# Designing a nanobody against a Bacillus middle component protein

The surface this nanobody covers is a patchwork of helix, strand and loop, offering hydrophobic side chains, polar groups and exposed backbone. It belongs to ABC-three component system middle component 4 from the Bacillus cereus group, and the sequence here may be one domain of that protein.

Target: MRNLPFIIPNLELNFRISMILIILLHLSTTKKGNMHLTIDRINMYDFLLKHPQVLKELLKKEKKKELILQENEFNNVEELFPNYSFQTKQKEIKKILIILSSFNYVSISIEKDIFFTITEEGINSITEVDAEFKKRADELCILMKSLQSMSTNQLHLKVQNIIKGETNR

Starting nanobody: QVQLQESGGGLVQAGGSLRLSCAASGTNFKLISWGWYRQAPGKQREWVAGIDNHGDTYYADFVKGRFTISRDNAKNTVFLQMNSLKPEDTAVYYCNRFIGKGSISNGPWGKGTQVTVSS

The predicted pose of the binder on its target:
Amino acid sequence: MRNLPFIIPNLELNFRISMILIILLHLSTTKKGNMHLTIDRINMYDFLLKHPQVLKELLKKEKKKELILQENEFNNVEELFPNYSFQTKQKEIKKILIILSSFNYVSISIEKDIFFTITEEGINSITEVDAEFKKRADELCILMKSLQSMSTNQLHLKVQNIIKGETNR
Amino acid sequence: QVQLQESGGGLVQAGGSLRLSCAASGTNFKLISWGWYRQAPGKQREWVAGIDNHGDTYYADFVKGRFTISRDNAKNTVFLQMNSLKPEDTAVYYCNRFIGKGSISNGPWGKGTQVTVSS
């Protein structure tokens, strides 16, 4: 993997694990208390967390709380690759979840769907991450809670429209 | 290593009240969503109430407004105020991570605290 010239910079394993654990920390249940995080949902939230300009536009279009971008976040739009980015990240997310399950950081629940939740060991591992990027990831995940009521299909379509520059107005 | 200690159970007459406490250590208490569970003799463990790490609360249908879950992050303690107790509330009560309404955490489990409601 490190020998490929177009490997995305966010493939560093520890960084990727931390981001997925932060998603699990904040977004595992809906406001009504139901389990929420499937692989598809985790993949969508991971994409939005890494592309804050897309998240900002989505929150604006859904009339949710405004996201104020940091200076280094304005460049993310130029790196968007529609179909290939989503497919590659889904396979990556599955690999990360297998790793997290092997460490007992993630618990799997099989009900109507396959849901992922963070364990006490996973939560303890996050407390070792006190970086400024963790603070930002927490803030973005908290904002994304307002998107949980949208169906996965609706969320996917609205994100695709923003990436392509289309609007649903 | 997570340690959980439930307390506050006892024998009470129907219509009475109890306040359960759960002290948790060996974990980052404030980041965890907490729940109460119960197990009556010969029955499966069942979810009673939950409180997430943002403070929202959830209750099983059988609670019907009689119980209140709360947390004190400074004391690493989760509570269950139980009012209007009924004989069918007789069970060992456990605290653990809340993972979703109706769902049972994977543990580890404490010893629990016995609640016995006499008619």

All structures and outcomes below are a model's predictions, plausible but unconfirmed by experiment. Numbering runs sequentially along each chain, with no antibody scheme.

At the start, the binder's CDR1 lies against target Ile123 and Asn124, and CDR2 meets the target loop at Lys31 to Gly33. CDR3 reaches both that loop and the stretch from Thr117 to Glu120. Each variant is made from, and compared with, the working design, meaning the best one so far.

## Around target Thr29, Ser107 and Asn124

Q: Would the S33N variant bind the target less well than the working design?

A: No, it is predicted to bind about as well. Binder Ser33, in CDR1, has no consistent contact with the target, and the longer asparagine only grazes target Thr29. That seems too little to matter, and serine stays.

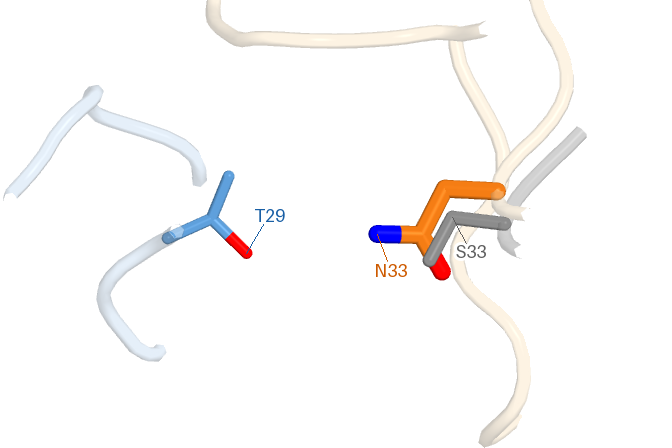
S33N beside target Thr29, with the old side chain in gray, the new one in orange and target residues in blue. Throughout, dashed lines are the polar contacts of just the one model drawn; the discussion ignores those that don't recur across predictions.

Q: N106R in CDR3: keep or toss?

A: Toss; predicted binding worsens. Binder Asn106 hydrogen-bonds to target Ser107, whereas arginine merely brushes it. The backbone of binder Asn28 also loses its bond to target Asn124. Arginine is probably too long to place its polar tip where the short amide sits.

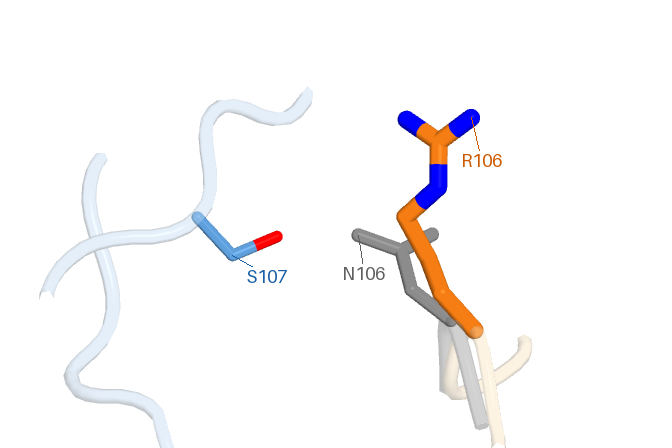
N106R beside target Ser107.

Q: Does the N106D variant still hold onto the target as well as before?

A: Yes, about as well in the model. Aspartate has nearly the shape of asparagine and preserves the hydrogen bond to target Ser107. A short polar side chain appears sufficient, and the added charge brings no evident benefit. Asn106 remains.

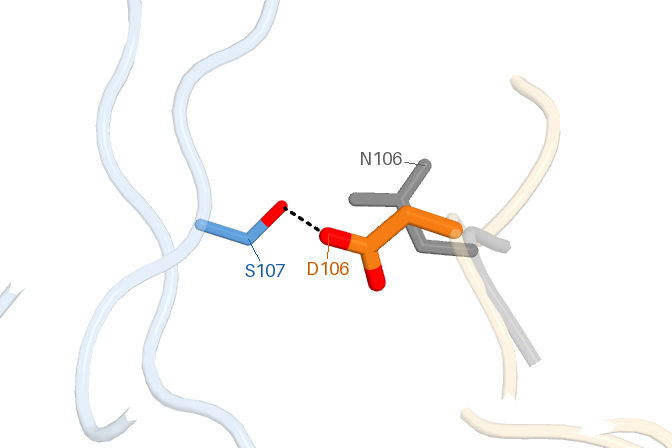
N106D beside target Ser107.

Q: Would a variant combining N28R and N106R bind less well than the working design?

A: Yes, far less well, by prediction. In CDR1, Arg28 rests against target Ile123 and lacks the backbone hydrogen bond that Asn28 makes to target Asn124. Binder Arg106 bonds to the backbone of target Ile108 instead of Ser107. The drop exceeds that of N106R alone, suggesting that Arg28 adds harm, though it is never tested by itself.

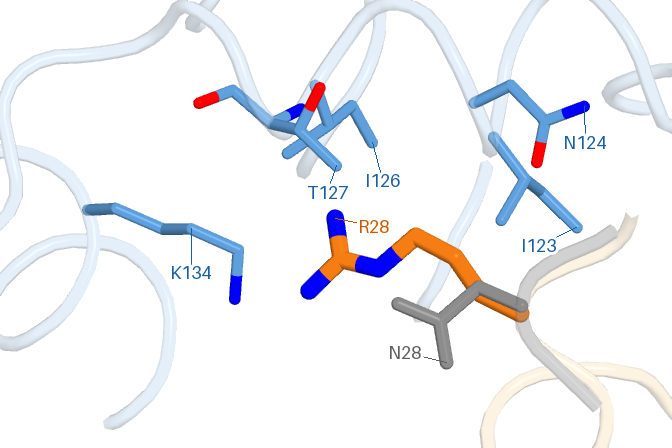
N28R among target Ile123, Asn124, Ile126, Thr127 and Lys134.

## The helical patch at target Leu25 and His26

Q: Is N53L in CDR2 one to keep or to toss?

A: Either; predicted binding hardly changes, so Asn53 stays. Leucine settles against target Leu25, which asparagine only skims, and binder His54 engages target His26. However, binder Ile32 slips off target Ile123, and binder Tyr58 loses its bond to the backbone of target Lys31. The gains and losses may cancel.

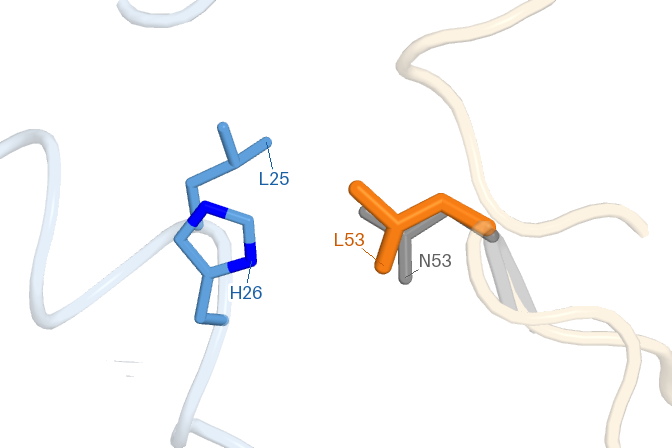
N53L beside target Leu25 and His26.

Q: With H54T, does the binder hold on as well as before?

A: No, it is expected to hold on less well. Binder His54, in CDR2, lightly touches target His26 and Lys145, while the shorter threonine makes no lasting contact. The histidine ring's reach may be worth more than those faint contacts imply.

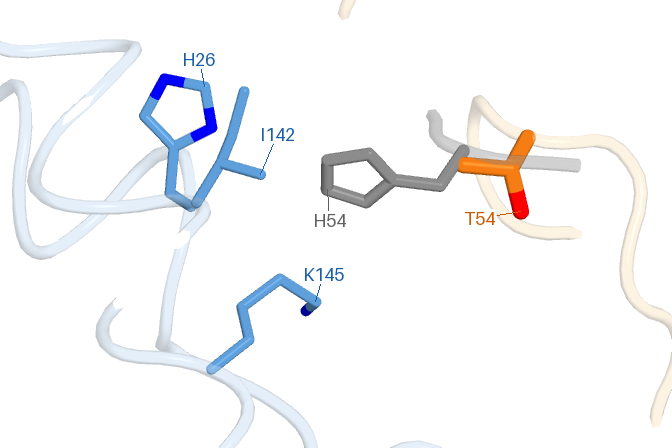
H54T near target His26, Ile142 and Lys145.

## The target loop from Thr29 to Met35

Q: Would G100V in CDR3 weaken binding relative to the working design?

A: Yes, the predicted loss is large. Binder Gly100 sits lightly against target Thr29, Gly33 and Met35. Valine presses on Met35, but contacts rearrange elsewhere: some hydrogen bonds appear, while binder Tyr58 loses its bond to the backbone of target Lys31 and binder Val2 leaves target Glu120. A branched side chain may be too bulky here, shifting the whole nanobody.

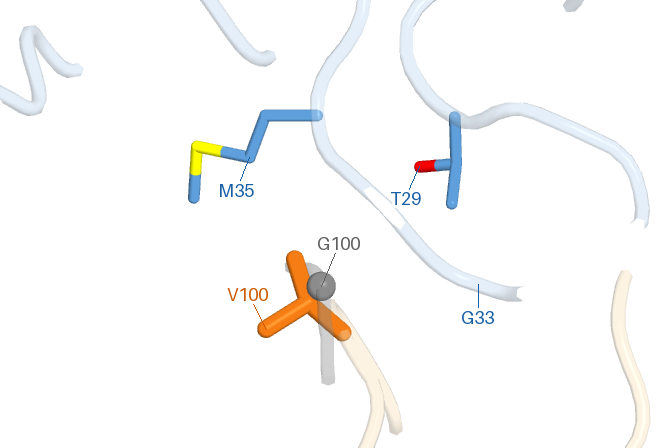
G100V beside target Thr29, Gly33 and Met35.

Q: D52T with Y58N, both in CDR2: keep or toss?

A: Keep; predicted binding improves, and this variant becomes the working design. Binder Tyr58 lies across target Lys31 to Gly33 and bonds to the Lys31 backbone. Asn58 hydrogen-bonds to the backbone of both Lys31 and Gly33 while still leaning on Lys32. Binder Thr52 grazes target Thr29, where aspartate has no stable contact.

Nearby, binder Asn53 gains a bond to the backbone of target Leu25, although binder Ile32 loses its packing with target Ile123. A compact amide plausibly suits the loop's exposed backbone, but the substitutions arrive together and neither can claim the gain alone.

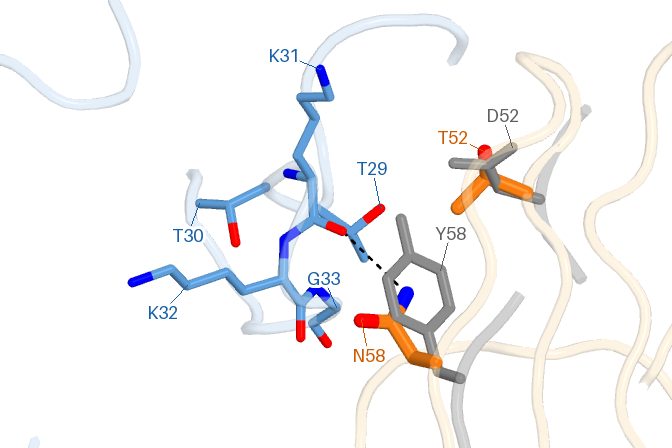
Y58N and D52T along target Thr29 to Gly33.

Q: Does the F98L variant hold onto the target as well as the updated working design?

A: No, its modelled hold is much weaker. Binder Phe98, in CDR3, lies against target Gly33, and leucine loses that contact. Binder Ile99 also moves from target Met35 to Thr117. Glycine leaves its backbone open to a flat ring, which leucine probably cannot imitate. The ring may also support the shape of CDR3.

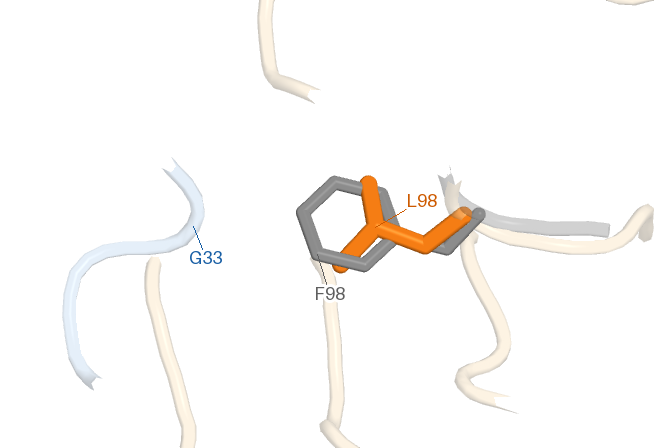
F98L beside target Gly33.

Q: Would the I99V variant bind less well?

A: No, the prediction is about level. Binder Ile99, in CDR3, nestles against target Met35, while the smaller valine only brushes Thr29, Met35 and Thr117. Binder Asn58 also loses its bond to the backbone of target Lys31. The contacts do not explain why this costs so little. Isoleucine is retained.

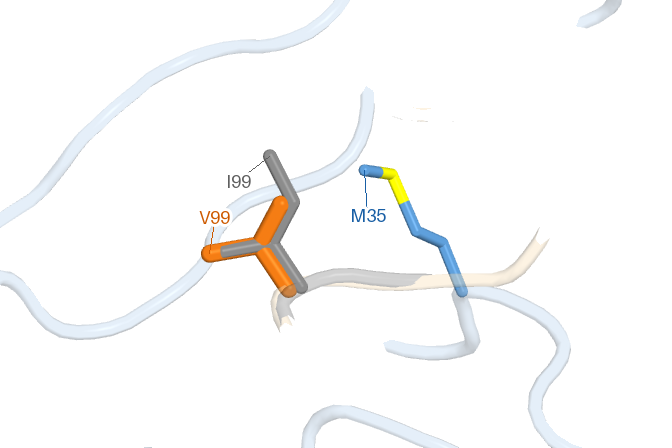
I99V beside target Met35.

Q: Keep or toss G100A?

A: Keep; binding is predicted to improve, and Ala100 joins the working design. Its methyl group turns glycine's faint touch on target Met35 into firm packing. Binder Ile99 shifts from Met35 to Thr117, and binder Phe98 eases away from target Gly33. Given the earlier valine result, the space seems to fit a methyl and little more. Alanine may also stiffen CDR3.

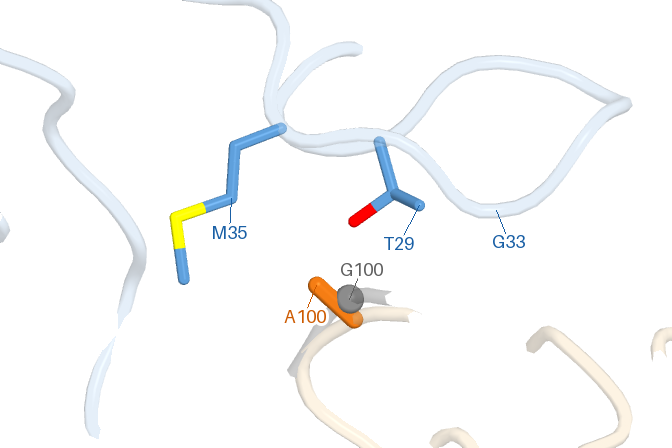
G100A beside target Thr29, Gly33 and Met35.

Q: Does the binder hold on as well with F98W?

A: Yes, about equally in the model, and Phe98 stays. Both rings only skim target Gly33 in this background, and with tryptophan, binder Asn58 loses its bond to the Gly33 backbone. Since tryptophan is tolerated and leucine is not, aromatic character appears to matter at position 98, perhaps for more than direct contact.

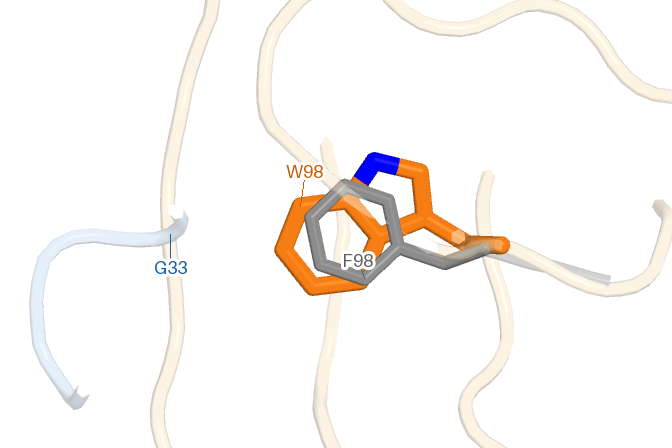
F98W beside target Gly33.

Q: Would I99E leave the binder weaker than the working design?

A: No, computed binding is much the same. Binder Ile99 now rests on target Thr117. Glutamate hydrogen-bonds to that threonine instead, and its backbone bonds to target Thr29. Threonine offers both a methyl and a hydroxyl, which may let it partner either kind of side chain. Ile99 is carried forward.

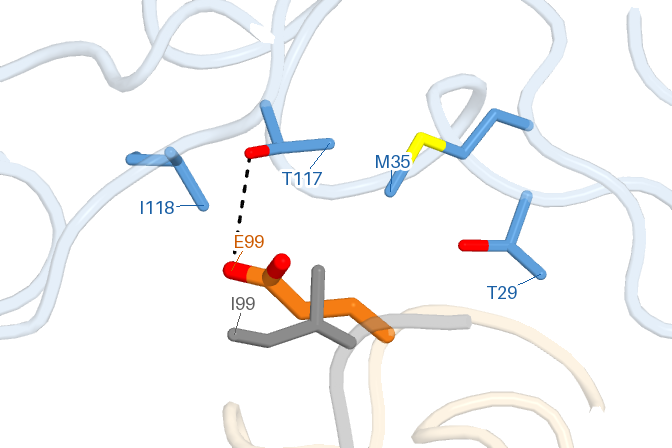
I99E among target Thr29, Met35, Thr117 and Ile118.

## CDR2 against target Leu25 and Lys31 to Gly33

Q: N58D: keep or toss?

A: Toss; predicted binding falls sharply. Binder Asn58 bonds to the backbone of target Lys31 and Gly33, but aspartate does neither and only grazes Lys32. Binder Asn53 also loses its bond to the backbone of target Leu25. Asparagine can donate hydrogen bonds to backbone carbonyls and charged aspartate cannot, which likely outweighs any attraction to the nearby lysines.

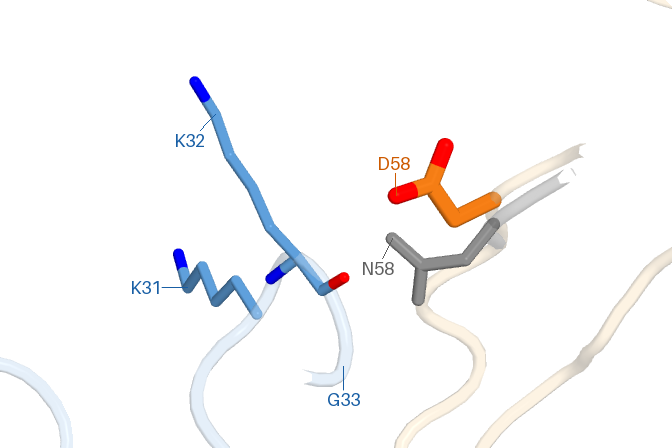
N58D beside target Lys31, Lys32 and Gly33.

Q: Does the N58H variant hold on as well as the working design?

A: No, it is predicted to hold less well. Histidine lies against target Lys32 and Gly33 without asparagine's bonds to the backbone, and binder Asp56 comes away from target Lys31. Histidine can donate a hydrogen bond, but its ring apparently lacks the right geometry. The retained packing may explain why it suffers less than aspartate.

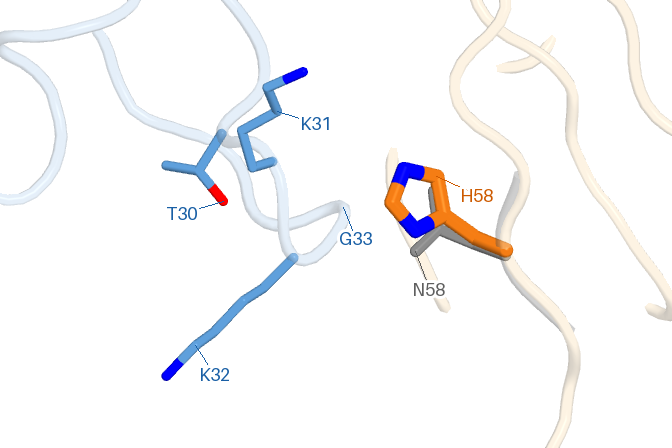
N58H along target Thr30 to Gly33.

Q: Would N53L, made in the present working design, bind less well?

A: No, it is predicted to bind better, and Leu53 is adopted. The binder trades a hydrogen bond to the backbone of target Leu25 for hydrophobic contact with its side chain. This same substitution was neutral before Thr52, Asn58 and Ala100 were present, and came with contact losses elsewhere that do not recur here. The revised loops may position leucine to fit without disturbing its neighbors.

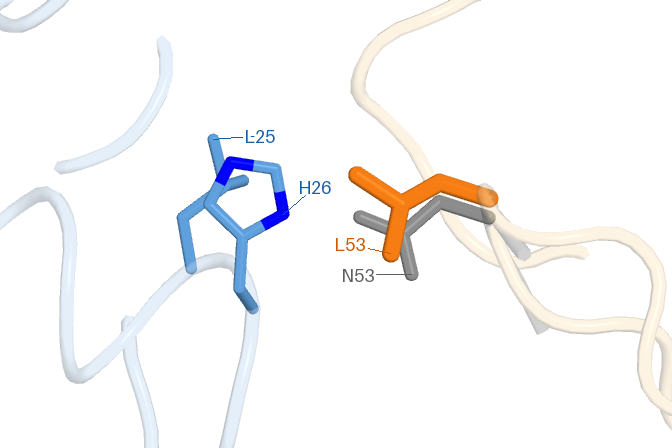
N53L beside target Leu25 and His26.

Q: L53N together with N58Y: keep or toss?

A: Toss; modelled binding is far worse. Binder Asn53 only skims target Leu25 and His26, giving up leucine's close fit. Binder Tyr58 spreads over target Lys31 to Gly33 and bonds to the backbone of Thr30 and Lys31, but not Gly33, while binder Asp56 leaves Lys31. New contacts, including binder His54 with target Ile142, evidently do not compensate. Losing Leu53 should cost something, and the size of the drop hints that tyrosine does too, though this variant cannot separate them.

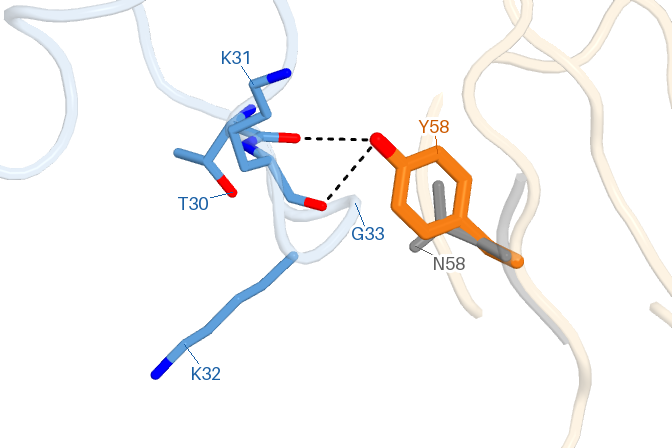
N58Y along target Thr30 to Gly33.

## The whole interface

The best design overall carries D52T, N53L, Y58N and G100A. It is predicted to bind far better than the starting nanobody, and its interface is modelled with confidence.

Final nanobody: QVQLQESGGGLVQAGGSLRLSCAASGTNFKLISWGWYRQAPGKQREWVAGITLHGDTNYADFVKGRFTISRDNAKNTVFLQMNSLKPEDTAVYYCNRFIAKGSISNGPWGKGTQVTVSS

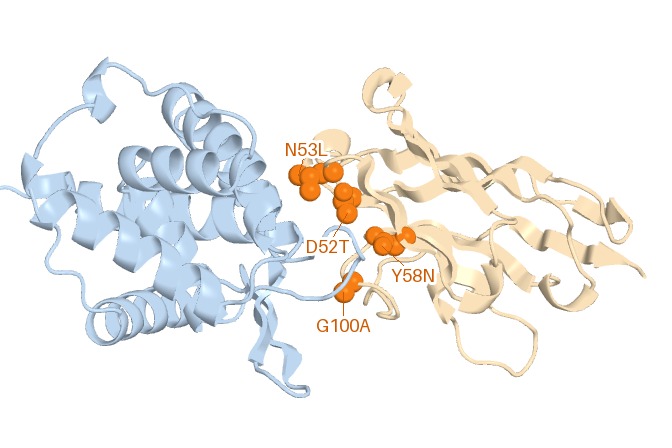
The final complex, with the target in pale blue, the binder in pale orange and the side chains that differ from the start as orange spheres.

At the target's Lys31 to Met35 loop, the predictions favor small, well-fitted side chains: asparagine at binder position 58 to bond with the backbone, and alanine at 100 to meet Met35. Binder Asp56 rests against target Lys31, and binder Lys101 pairs backbone to backbone with target Gly33. Position 98 appears to need an aromatic ring.

On the helical patch, they favor leucine at binder position 53 against target Leu25, given the other adopted substitutions, and histidine at 54 against target His26 and Lys145. Elsewhere, binder Leu31 and Ile32 cover target Ile123, binder Asn28 bonds to target Asn124, and binder Arg97 bonds to the backbone of target Ile118, though none of these is tested alone. Position 99 accepts isoleucine, valine or glutamate, and 106 accepts asparagine or aspartate.

The predictions argue against aspartate or histidine at binder position 58, valine at 100, leucine at 98, threonine at 54 and arginine at 106, especially alongside arginine at 28.